# Tuning an antibody against a bacterial helix-turn-helix protein

The surface this antibody Fv covers is mostly helical, mixing aromatic, aliphatic and charged side chains, with short strands alongside. It belongs to a bacterial helix-turn-helix conjugative transposon-like domain-containing protein.

Target sequence: MAKDYGYPAYEKIVNASNGNEQAIKEILRFYDGYISKLCLRPFYHENGKVSMRIDEELKGEVQTELMKAMLKFEPKVK

Starting design: VH: QVQLVQSGAEVKKPGASVKVSCKAFGYTNGFVVMHWVRQAPGQGLEWVGWIFLISDITNYAQKFQGRVTMTRDTSISTAYMELSRLRSDDTAVYYCARPTESNSDKYIWGQGTMVTVSS VL: DIQMTQSPSSVSASVGDRVTIACRASESVSSDLNWYQQRPGKAPQLLIYAASSLQSGVPSRFSGSGSGTDFTLTINSLQPEDFATYYCQQDLYNPYTFGGGTKLEIK

Co-folded model of the target and the binder:
């Protein structure tokens, strides 16, 4: 469960909070591995084999909430 | 340091519901889920589900679908797990667990909440 | 659901011994396999993630190996504080199933 996905640069987080579309996309990309893993589901085949697929509806919901959280972020400016 | 503190032990009758809380202290913000795991007396661990802490998005083990509801209240840094239509085999210690940050290899666990279901 | 089978269910060993615990998955879990330590009366603590990666702060005497369906936790030079129950868990997909546990008793 624990993975090192890195952190977005603070300035990128600030730009995303101001609505910068490119910054938002880059932060979504930073979290893509974590989100995708949380959304994995098994697909059961007739032959008894199992393959893994991402639940794209769930993933889209999680990504939407991340975008909303970015837009609500209030930078700490001194 | 970061700690998860859970609500106290509960005794319930079959058919009732229980709501366990898990409050975070010393918390840094993070884009993470809270997991719920239970352990029946003398038994192993069983994953119940997760809730995404900045929203109400949840993902439950199918065994609990329709009986479990996970919620959170970010204003008090608290997550909840409610289990309905209790039966005796729901007797267990219920744990909450989460990473400290989304890219952290460090997990923290609550102390556990004993839920006893008996007539 | 992926069934996780641990063996042995219990083991007695002396301080300084090398102990090996096996975990087998009913389907491949790739390397998405965790090991937990649970001391009596305490919550579980993560030891190993991704089959072989040591959790921060875990002594180097613990190691994990394997991929696919067969996994091993090894404790080199057993210490008194290692008295606990050990669980494997797959975290490839929902539900994140655990093995039945291995109780390690110190002679």
């Amino acid at each position: 469960m624990a993975k090192d996905y890195g952190y977005p640069a603070y300035e990128k987080i600030v730009n995303a909070s101001n609505g910068n579309e490119q910054a938002i996309k880059e932060i979504l990309r930073f979290y893509d591995g974590y989100i995708s893993k949380l959304c994995l589901r098994p697909f059961y085949h007739e032959n008894g084999k199992v393959s893994m697929r991402i639940d794209e509806e769930l993933k889209g919901e999680v990504q939407t909430e991340l975008m909303k959280a970015m837009l609500k972020f209030e930078p700490k400016v001194k | 340091q970061v700690q998860l503190v859970q609500s106290g032990a509960e005794v319930k009758k079959p058919g009732a519901s229980v709501k366990v809380s898990c409050k975070a202290f010393g918390y840094t913000n993070g884009f993470v889920v809270m997991h719920w795991v239970r352990q029946a007396p003398g038994q192993g661990l069983e994953w119940v589900g997760w809730i995404f802490l900045i929203s109400d998005i949840t993902n439950y083990a199918q065994k609990f679908q329709g009986r479990v509801t996970m919620t959170r209240d970010t204003s008090i840094s608290t997550a909840y797990m409610e289990l309905s239509r209790l039966r005796s085999d729901d007797t267990a210690v219920y744990y909450c667990a989460r990473p400290t940050e989304s890219n952290s290899d460090k997990y923290i666990w609550g102390q556990g909440t004993m839920v006893t279901v008996s007539s | 659901d992926i069934q996780m089978t641990q063996s042995p269910s219990s083991v007695s060993a002396s301080v300084g011994d090398r102990v090996t615990i096996a975990c087998r998955a009913s389907e491949s879990v790739s390397s998405d396999l965790n090991w937990y330590q649970q001391r009596p009366g305490k919550a579980p603590q993560l030891l190993i993630y991704a089959a072989s990666s040591l959790q921060s702060g875990v002594p180097s005497r613990f190691s994990g190996s394997g991929s696919g369906t067969d996994f091993t936790l090894t404790i080199n030079s057993l210490q008194p504080e290692d008295f606990a129950t050990y669980y494997c868990q797959q975290d490839l997909y929902n539900p994140y199933t655990f093995g039945g546990g291995t109780k390690l008793e110190i002679k």

Nothing here is measured at the bench; structures and outcomes alike are computed predictions. HC and LC mark the antibody's heavy and light chains, each numbered sequentially. Every candidate is built on, and compared with, the baseline: the best design so far.

## 1. HC p.Trp50His

With HC p.Trp50His in place, the binder is predicted to underperform the baseline. This CDR-H2 tryptophan rests against target Leu38 and Leu58, and with histidine the model finds no reliable binding arrangement. A smaller, more polar ring probably covers those leucines poorly.

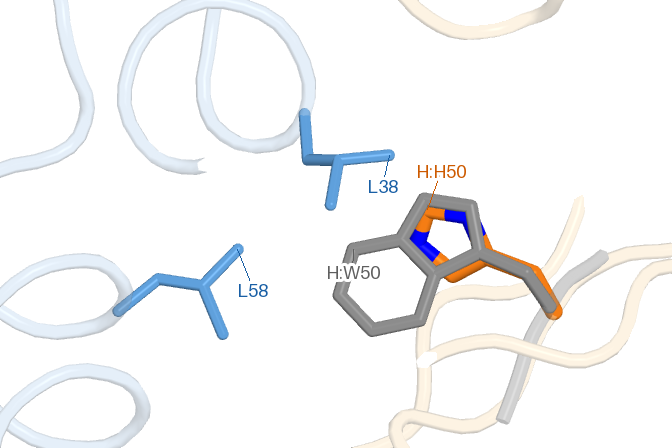
HC p.Trp50His overlaid on the baseline pose, with the old side chain gray, the new one orange and target Leu38 and Leu58 blue. Each close-up shows one of several predicted models, with close polar atoms joined by dashes; the text goes by what most predictions agree on, which may be fewer bonds.

## 2. HC p.Ser55Glu

The HC p.Ser55Glu variant is expected to bind less tightly than the baseline. The CDR-H2 serine sits against target Glu65, whereas the mutant's placement is uncertain. Added bulk or repulsion between the glutamates could be responsible.

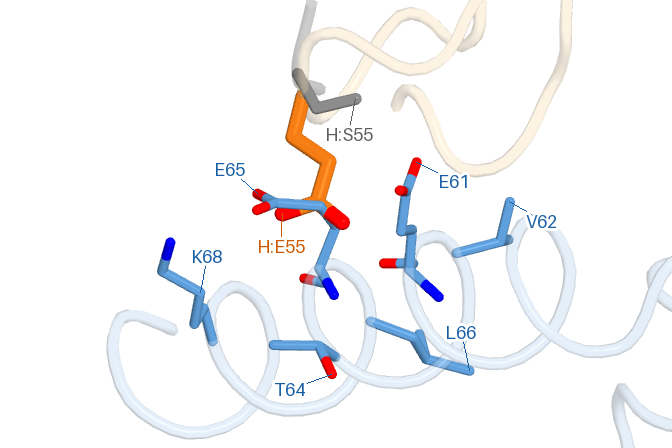
HC p.Ser55Glu overlaid on the baseline pose near target Glu61, Glu65 and Lys68.

## 3. HC p.Tyr107Thr and LC p.Tyr93Ser

Together, HC p.Tyr107Thr and LC p.Tyr93Ser keep predicted affinity about at baseline, and neither is retained. HC position 107, in CDR-H3, makes no lasting target contact either way. In CDR-L3, serine keeps the tyrosine's contact with target Leu40 but loses Pro42 and Met52. HC Glu101 also loses its hydrogen bond to target Tyr7, so these interactions appear dispensable.

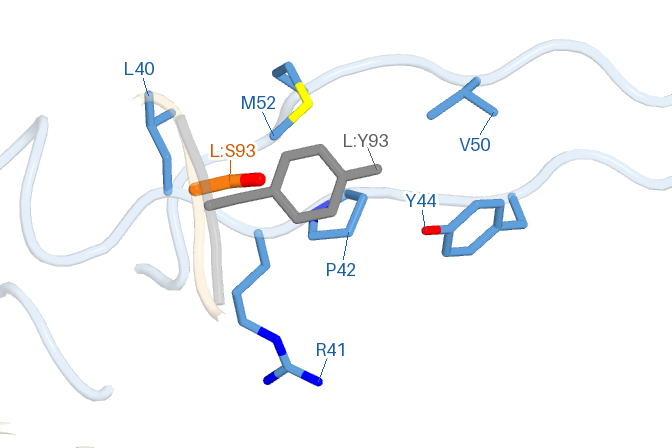
LC p.Tyr93Ser beside target Leu40, Pro42 and Met52.

## 4. HC p.Val33Ile

The prediction for HC p.Val33Ile is a setback. This CDR-H1 valine touches target Leu38 and hydrogen-bonds through its backbone to target Tyr34. With isoleucine, the complex cannot be modelled confidently, suggesting little room for an extra carbon.

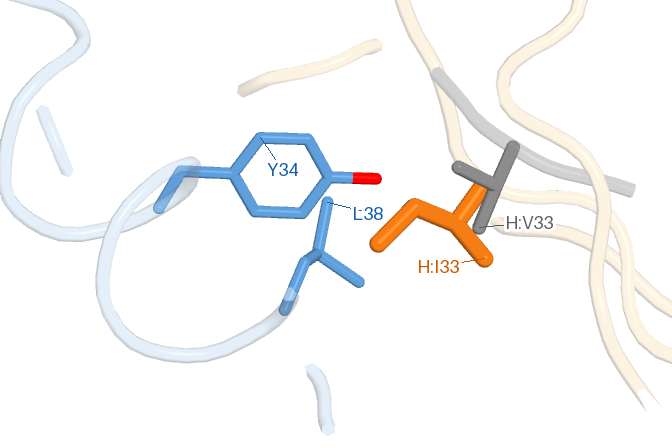
HC p.Val33Ile overlaid on the baseline pose near target Tyr34 and Leu38.

## 5. LC p.Tyr49Ile

The LC p.Tyr49Ile variant's modelled affinity seems about the same as the baseline's. Isoleucine reaches target Lys3, where the framework tyrosine has no consistent partner, while the bond from HC Glu101 to target Tyr7 disappears. The exchange brings no evident benefit, so tyrosine stays.

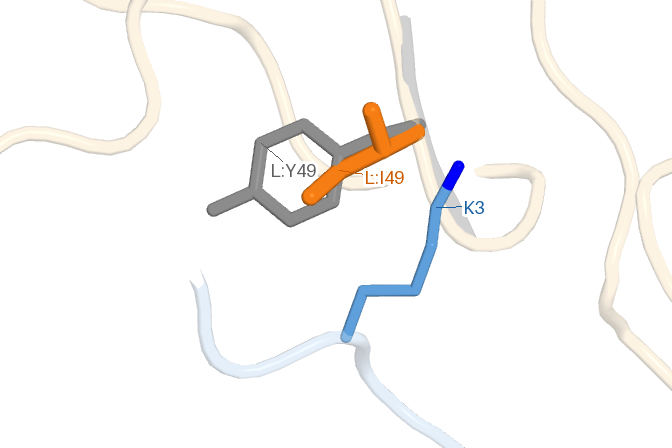
LC p.Tyr49Ile near target Lys3, with the baseline overlaid on the new pose.

## 6. HC p.Ser55Asn

It would seem that HC p.Ser55Asn leaves predicted affinity lower. Serine's contact with target Glu65 again gives way to an unresolved pose. Asparagine is neutral, so size explains the two results at this position better than charge alone.

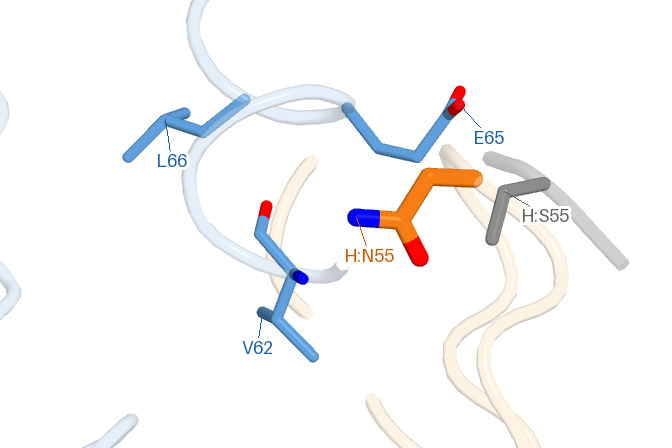
HC p.Ser55Asn overlaid on the baseline pose near target Val62, Glu65 and Leu66.

## 7. HC p.Ser104Leu

With HC p.Ser104Leu in place, the binder is predicted to far outperform the baseline, and replaces it. The CDR-H3 serine has no stable contact, but leucine nestles against target Phe30, Tyr31 and Tyr34. Burying this aromatic patch probably drives the gain.

Elsewhere, HC Phe31 picks up target Met70, LC Asp32 adds packing against target Lys37, and HC Ser102 trades target Tyr31 for Tyr7. HC Glu101 loses its hydrogen bond to that same Tyr7.

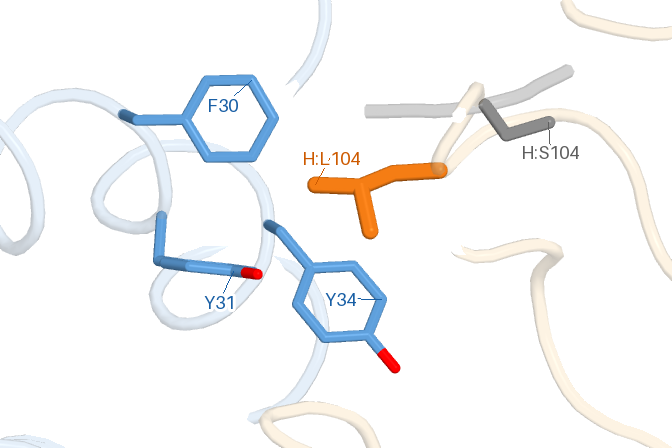
HC p.Ser104Leu near target Phe30, Tyr31 and Tyr34, with the earlier binder overlaid on the new pose.

## 8. HC p.Phe52Tyr and HC p.Pro99Phe

The variant with HC p.Phe52Tyr and HC p.Pro99Phe is expected to bind far less tightly than the baseline. HC Phe52, in CDR-H2, lies against target Val62 and Glu65, and HC Pro99, in CDR-H3, against target Tyr34. The double mutant has no dependable pose. Either larger side chain might crowd the interface, but this candidate cannot separate them.

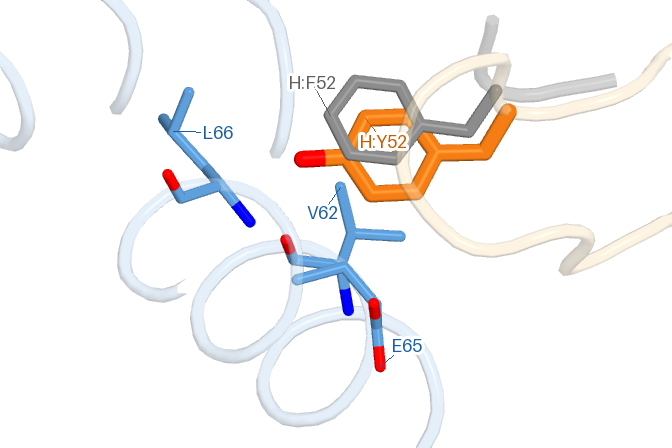
HC p.Phe52Tyr overlaid on the baseline pose near target Val62, Glu65 and Leu66.

## 9. HC p.Ile54Val

Relative to the baseline, HC p.Ile54Val raises predicted affinity, and it carries forward. The CDR-H2 isoleucine touches target Leu66 and Ala69, while valine keeps only Ala69. The contacts do not explain the gain.

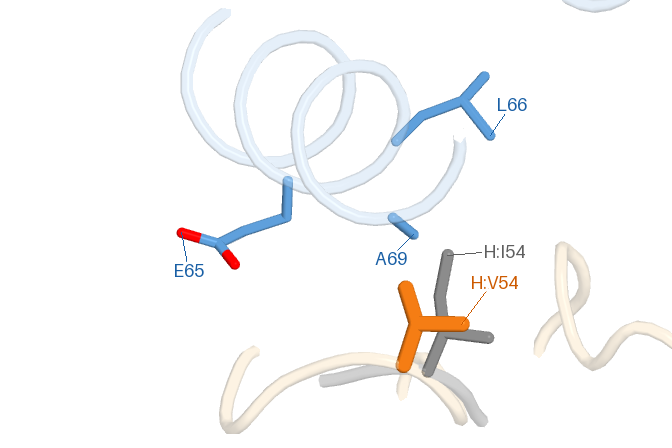
HC p.Ile54Val beside target Glu65, Leu66 and Ala69.

## 10. HC p.Phe31Leu

For HC p.Phe31Leu, the computed result is a step back. The CDR-H1 phenylalanine spans target Ile13, Tyr31, Leu66, Ala69 and Met70. Leucine retains only Tyr31, apparently lacking the breadth to fill this hydrophobic site.

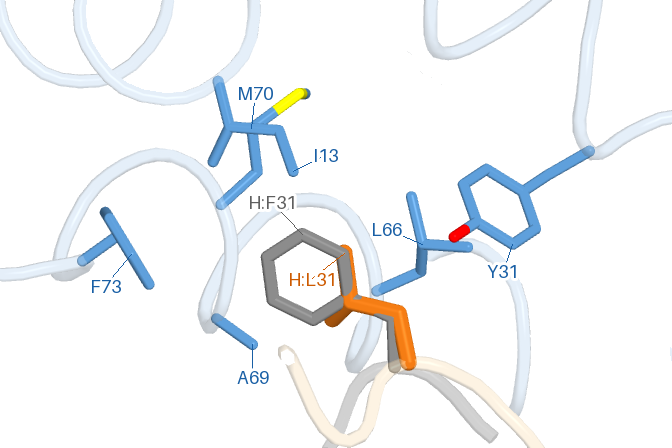
HC p.Phe31Leu among target Ile13, Tyr31, Leu66, Ala69 and Met70.

## 11. HC p.Trp50Val

The HC p.Trp50Val variant's modelled affinity appears far lower than the baseline's. Tryptophan covers target Leu38 and Leu58, while valine yields no convincing complex. Taken with histidine, this suggests that neither a small ring nor a small hydrophobe can replace the broad indole.

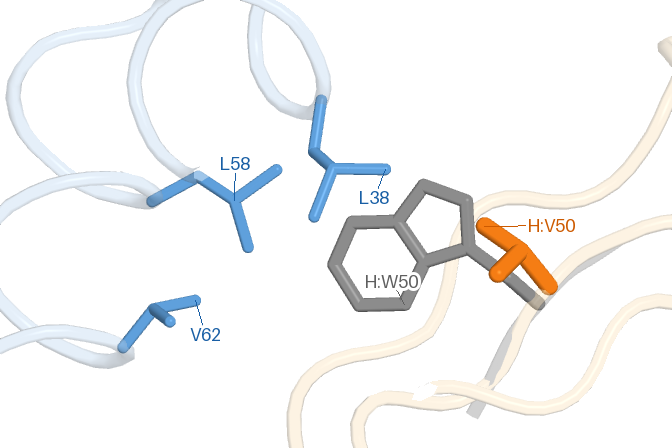
HC p.Trp50Val overlaid on the baseline pose near target Leu38, Leu58 and Val62.

## 12. LC p.Tyr93Arg

It would seem that LC p.Tyr93Arg leaves predicted affinity much lower. Tyrosine now leans on target Met52, and the arginine variant cannot be placed reliably. Since serine is tolerated in candidate 3, the likelier problem is introducing a long, charged side chain beside a nonpolar surface, rather than losing the ring.

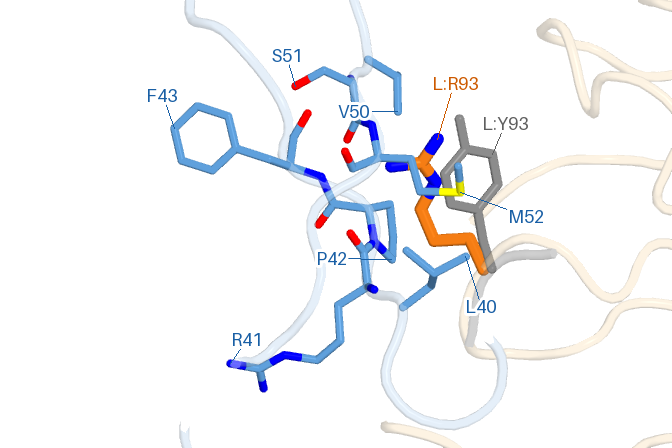
LC p.Tyr93Arg overlaid on the baseline pose near target Leu40, Arg41 and Met52.

## 13. HC p.Phe52Tyr

With HC p.Phe52Tyr alone, the binder is predicted to fall far short of the baseline. Phenylalanine fits against target Val62, Glu65 and Leu66, but tyrosine leaves the pose in doubt. Its hydroxyl may lack room or a hydrogen-bond partner. This mutation could account for candidate 8, leaving the effect of HC p.Pro99Phe unknown.

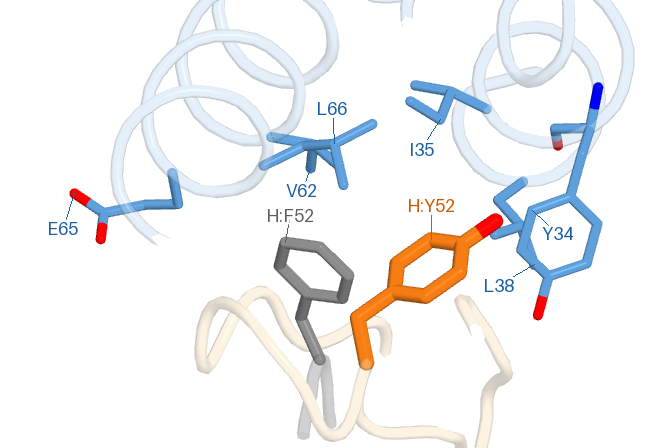
HC p.Phe52Tyr overlaid on the baseline pose among target Leu38, Val62, Glu65 and Leu66.

## 14. HC p.Val33Ala and LC p.Tyr96Trp

The variant with HC p.Val33Ala and LC p.Tyr96Trp is expected to bind more tightly, and becomes the baseline. Alanine preserves valine's backbone bond to target Tyr34 and its contact with Leu38. In CDR-L3, tyrosine only grazes target Lys37 and Leu38, and tryptophan makes no persistent contact.

Nearby, LC Asn94 gains hydrogen bonds to the backbone of target Leu40, while LC Asp32 and Asp91 lose packing against target Lys37 but keep their salt bridges. The interface may be settling differently, though neither mutation can be credited alone.

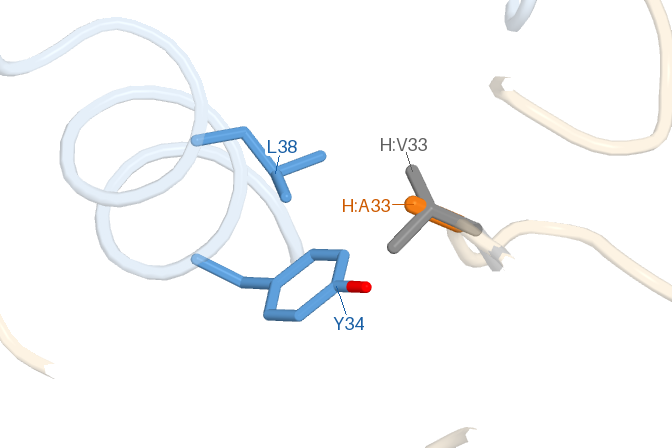
HC p.Val33Ala beside target Tyr34 and Leu38.

## 15. LC p.Asp91Tyr

LC p.Asp91Tyr keeps predicted affinity roughly at baseline and is not retained. The CDR-L3 aspartate forms a salt bridge with target Lys37, whereas tyrosine finds no regular partner. LC Asp32 also pairs with that lysine, which may cushion the loss.

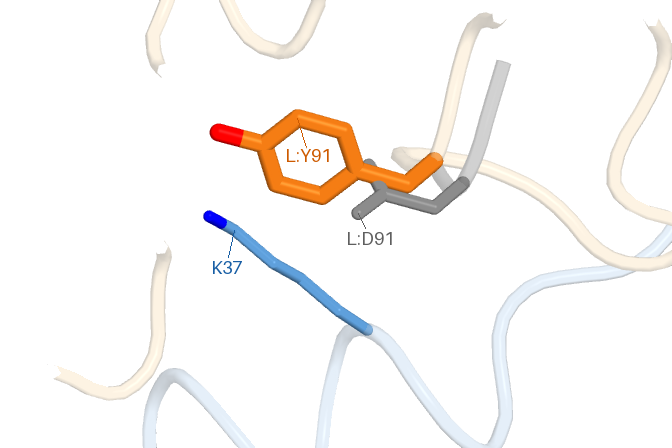
LC p.Asp91Tyr near target Lys37.

## What this target wants

The best design overall is candidate 14, predicted to be far better than the start. It carries HC p.Val33Ala, HC p.Ile54Val, HC p.Ser104Leu and LC p.Tyr96Trp.

Final design: VH: QVQLVQSGAEVKKPGASVKVSCKAFGYTNGFVAMHWVRQAPGQGLEWVGWIFLVSDITNYAQKFQGRVTMTRDTSISTAYMELSRLRSDDTAVYYCARPTESNLDKYIWGQGTMVTVSS VL: DIQMTQSPSSVSASVGDRVTIACRASESVSSDLNWYQQRPGKAPQLLIYAASSLQSGVPSRFSGSGSGTDFTLTINSLQPEDFATYYCQQDLYNPWTFGGGTKLEIK

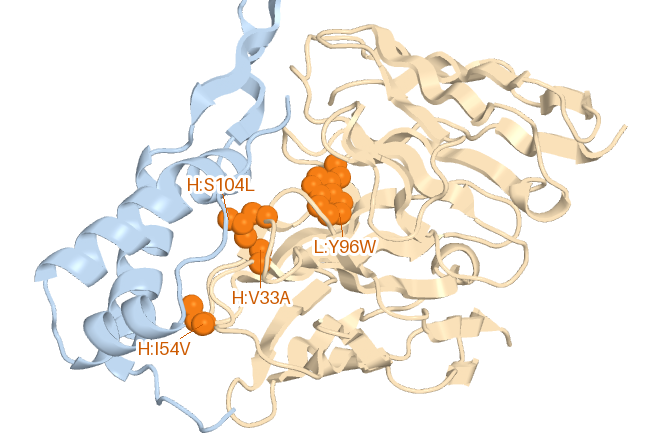
The final complex, with the target pale blue, the binder pale orange and side chains that differ from the start as orange spheres.

The predictions favor well-fitted hydrophobic coverage of the target's helices: HC Leu104 on the aromatic patch, HC Phe31 between Ile13 and Met70, HC Trp50 over Leu38 and Leu58, and HC Phe52 against Val62 and Leu66. They prefer compact neighbours, namely valine at HC 54, serine at HC 55 and alanine at HC 33, the last tested only alongside LC Trp96.

The light chain adds hydrogen bonds from Asn94 to the target's backbone and salt bridges to target Lys37, though the bridge from LC Asp91 appears optional. The predictions argue against shrinking HC 31 or 50, enlarging HC 33 or 55, adding a hydroxyl at HC 52, and placing arginine at LC 93.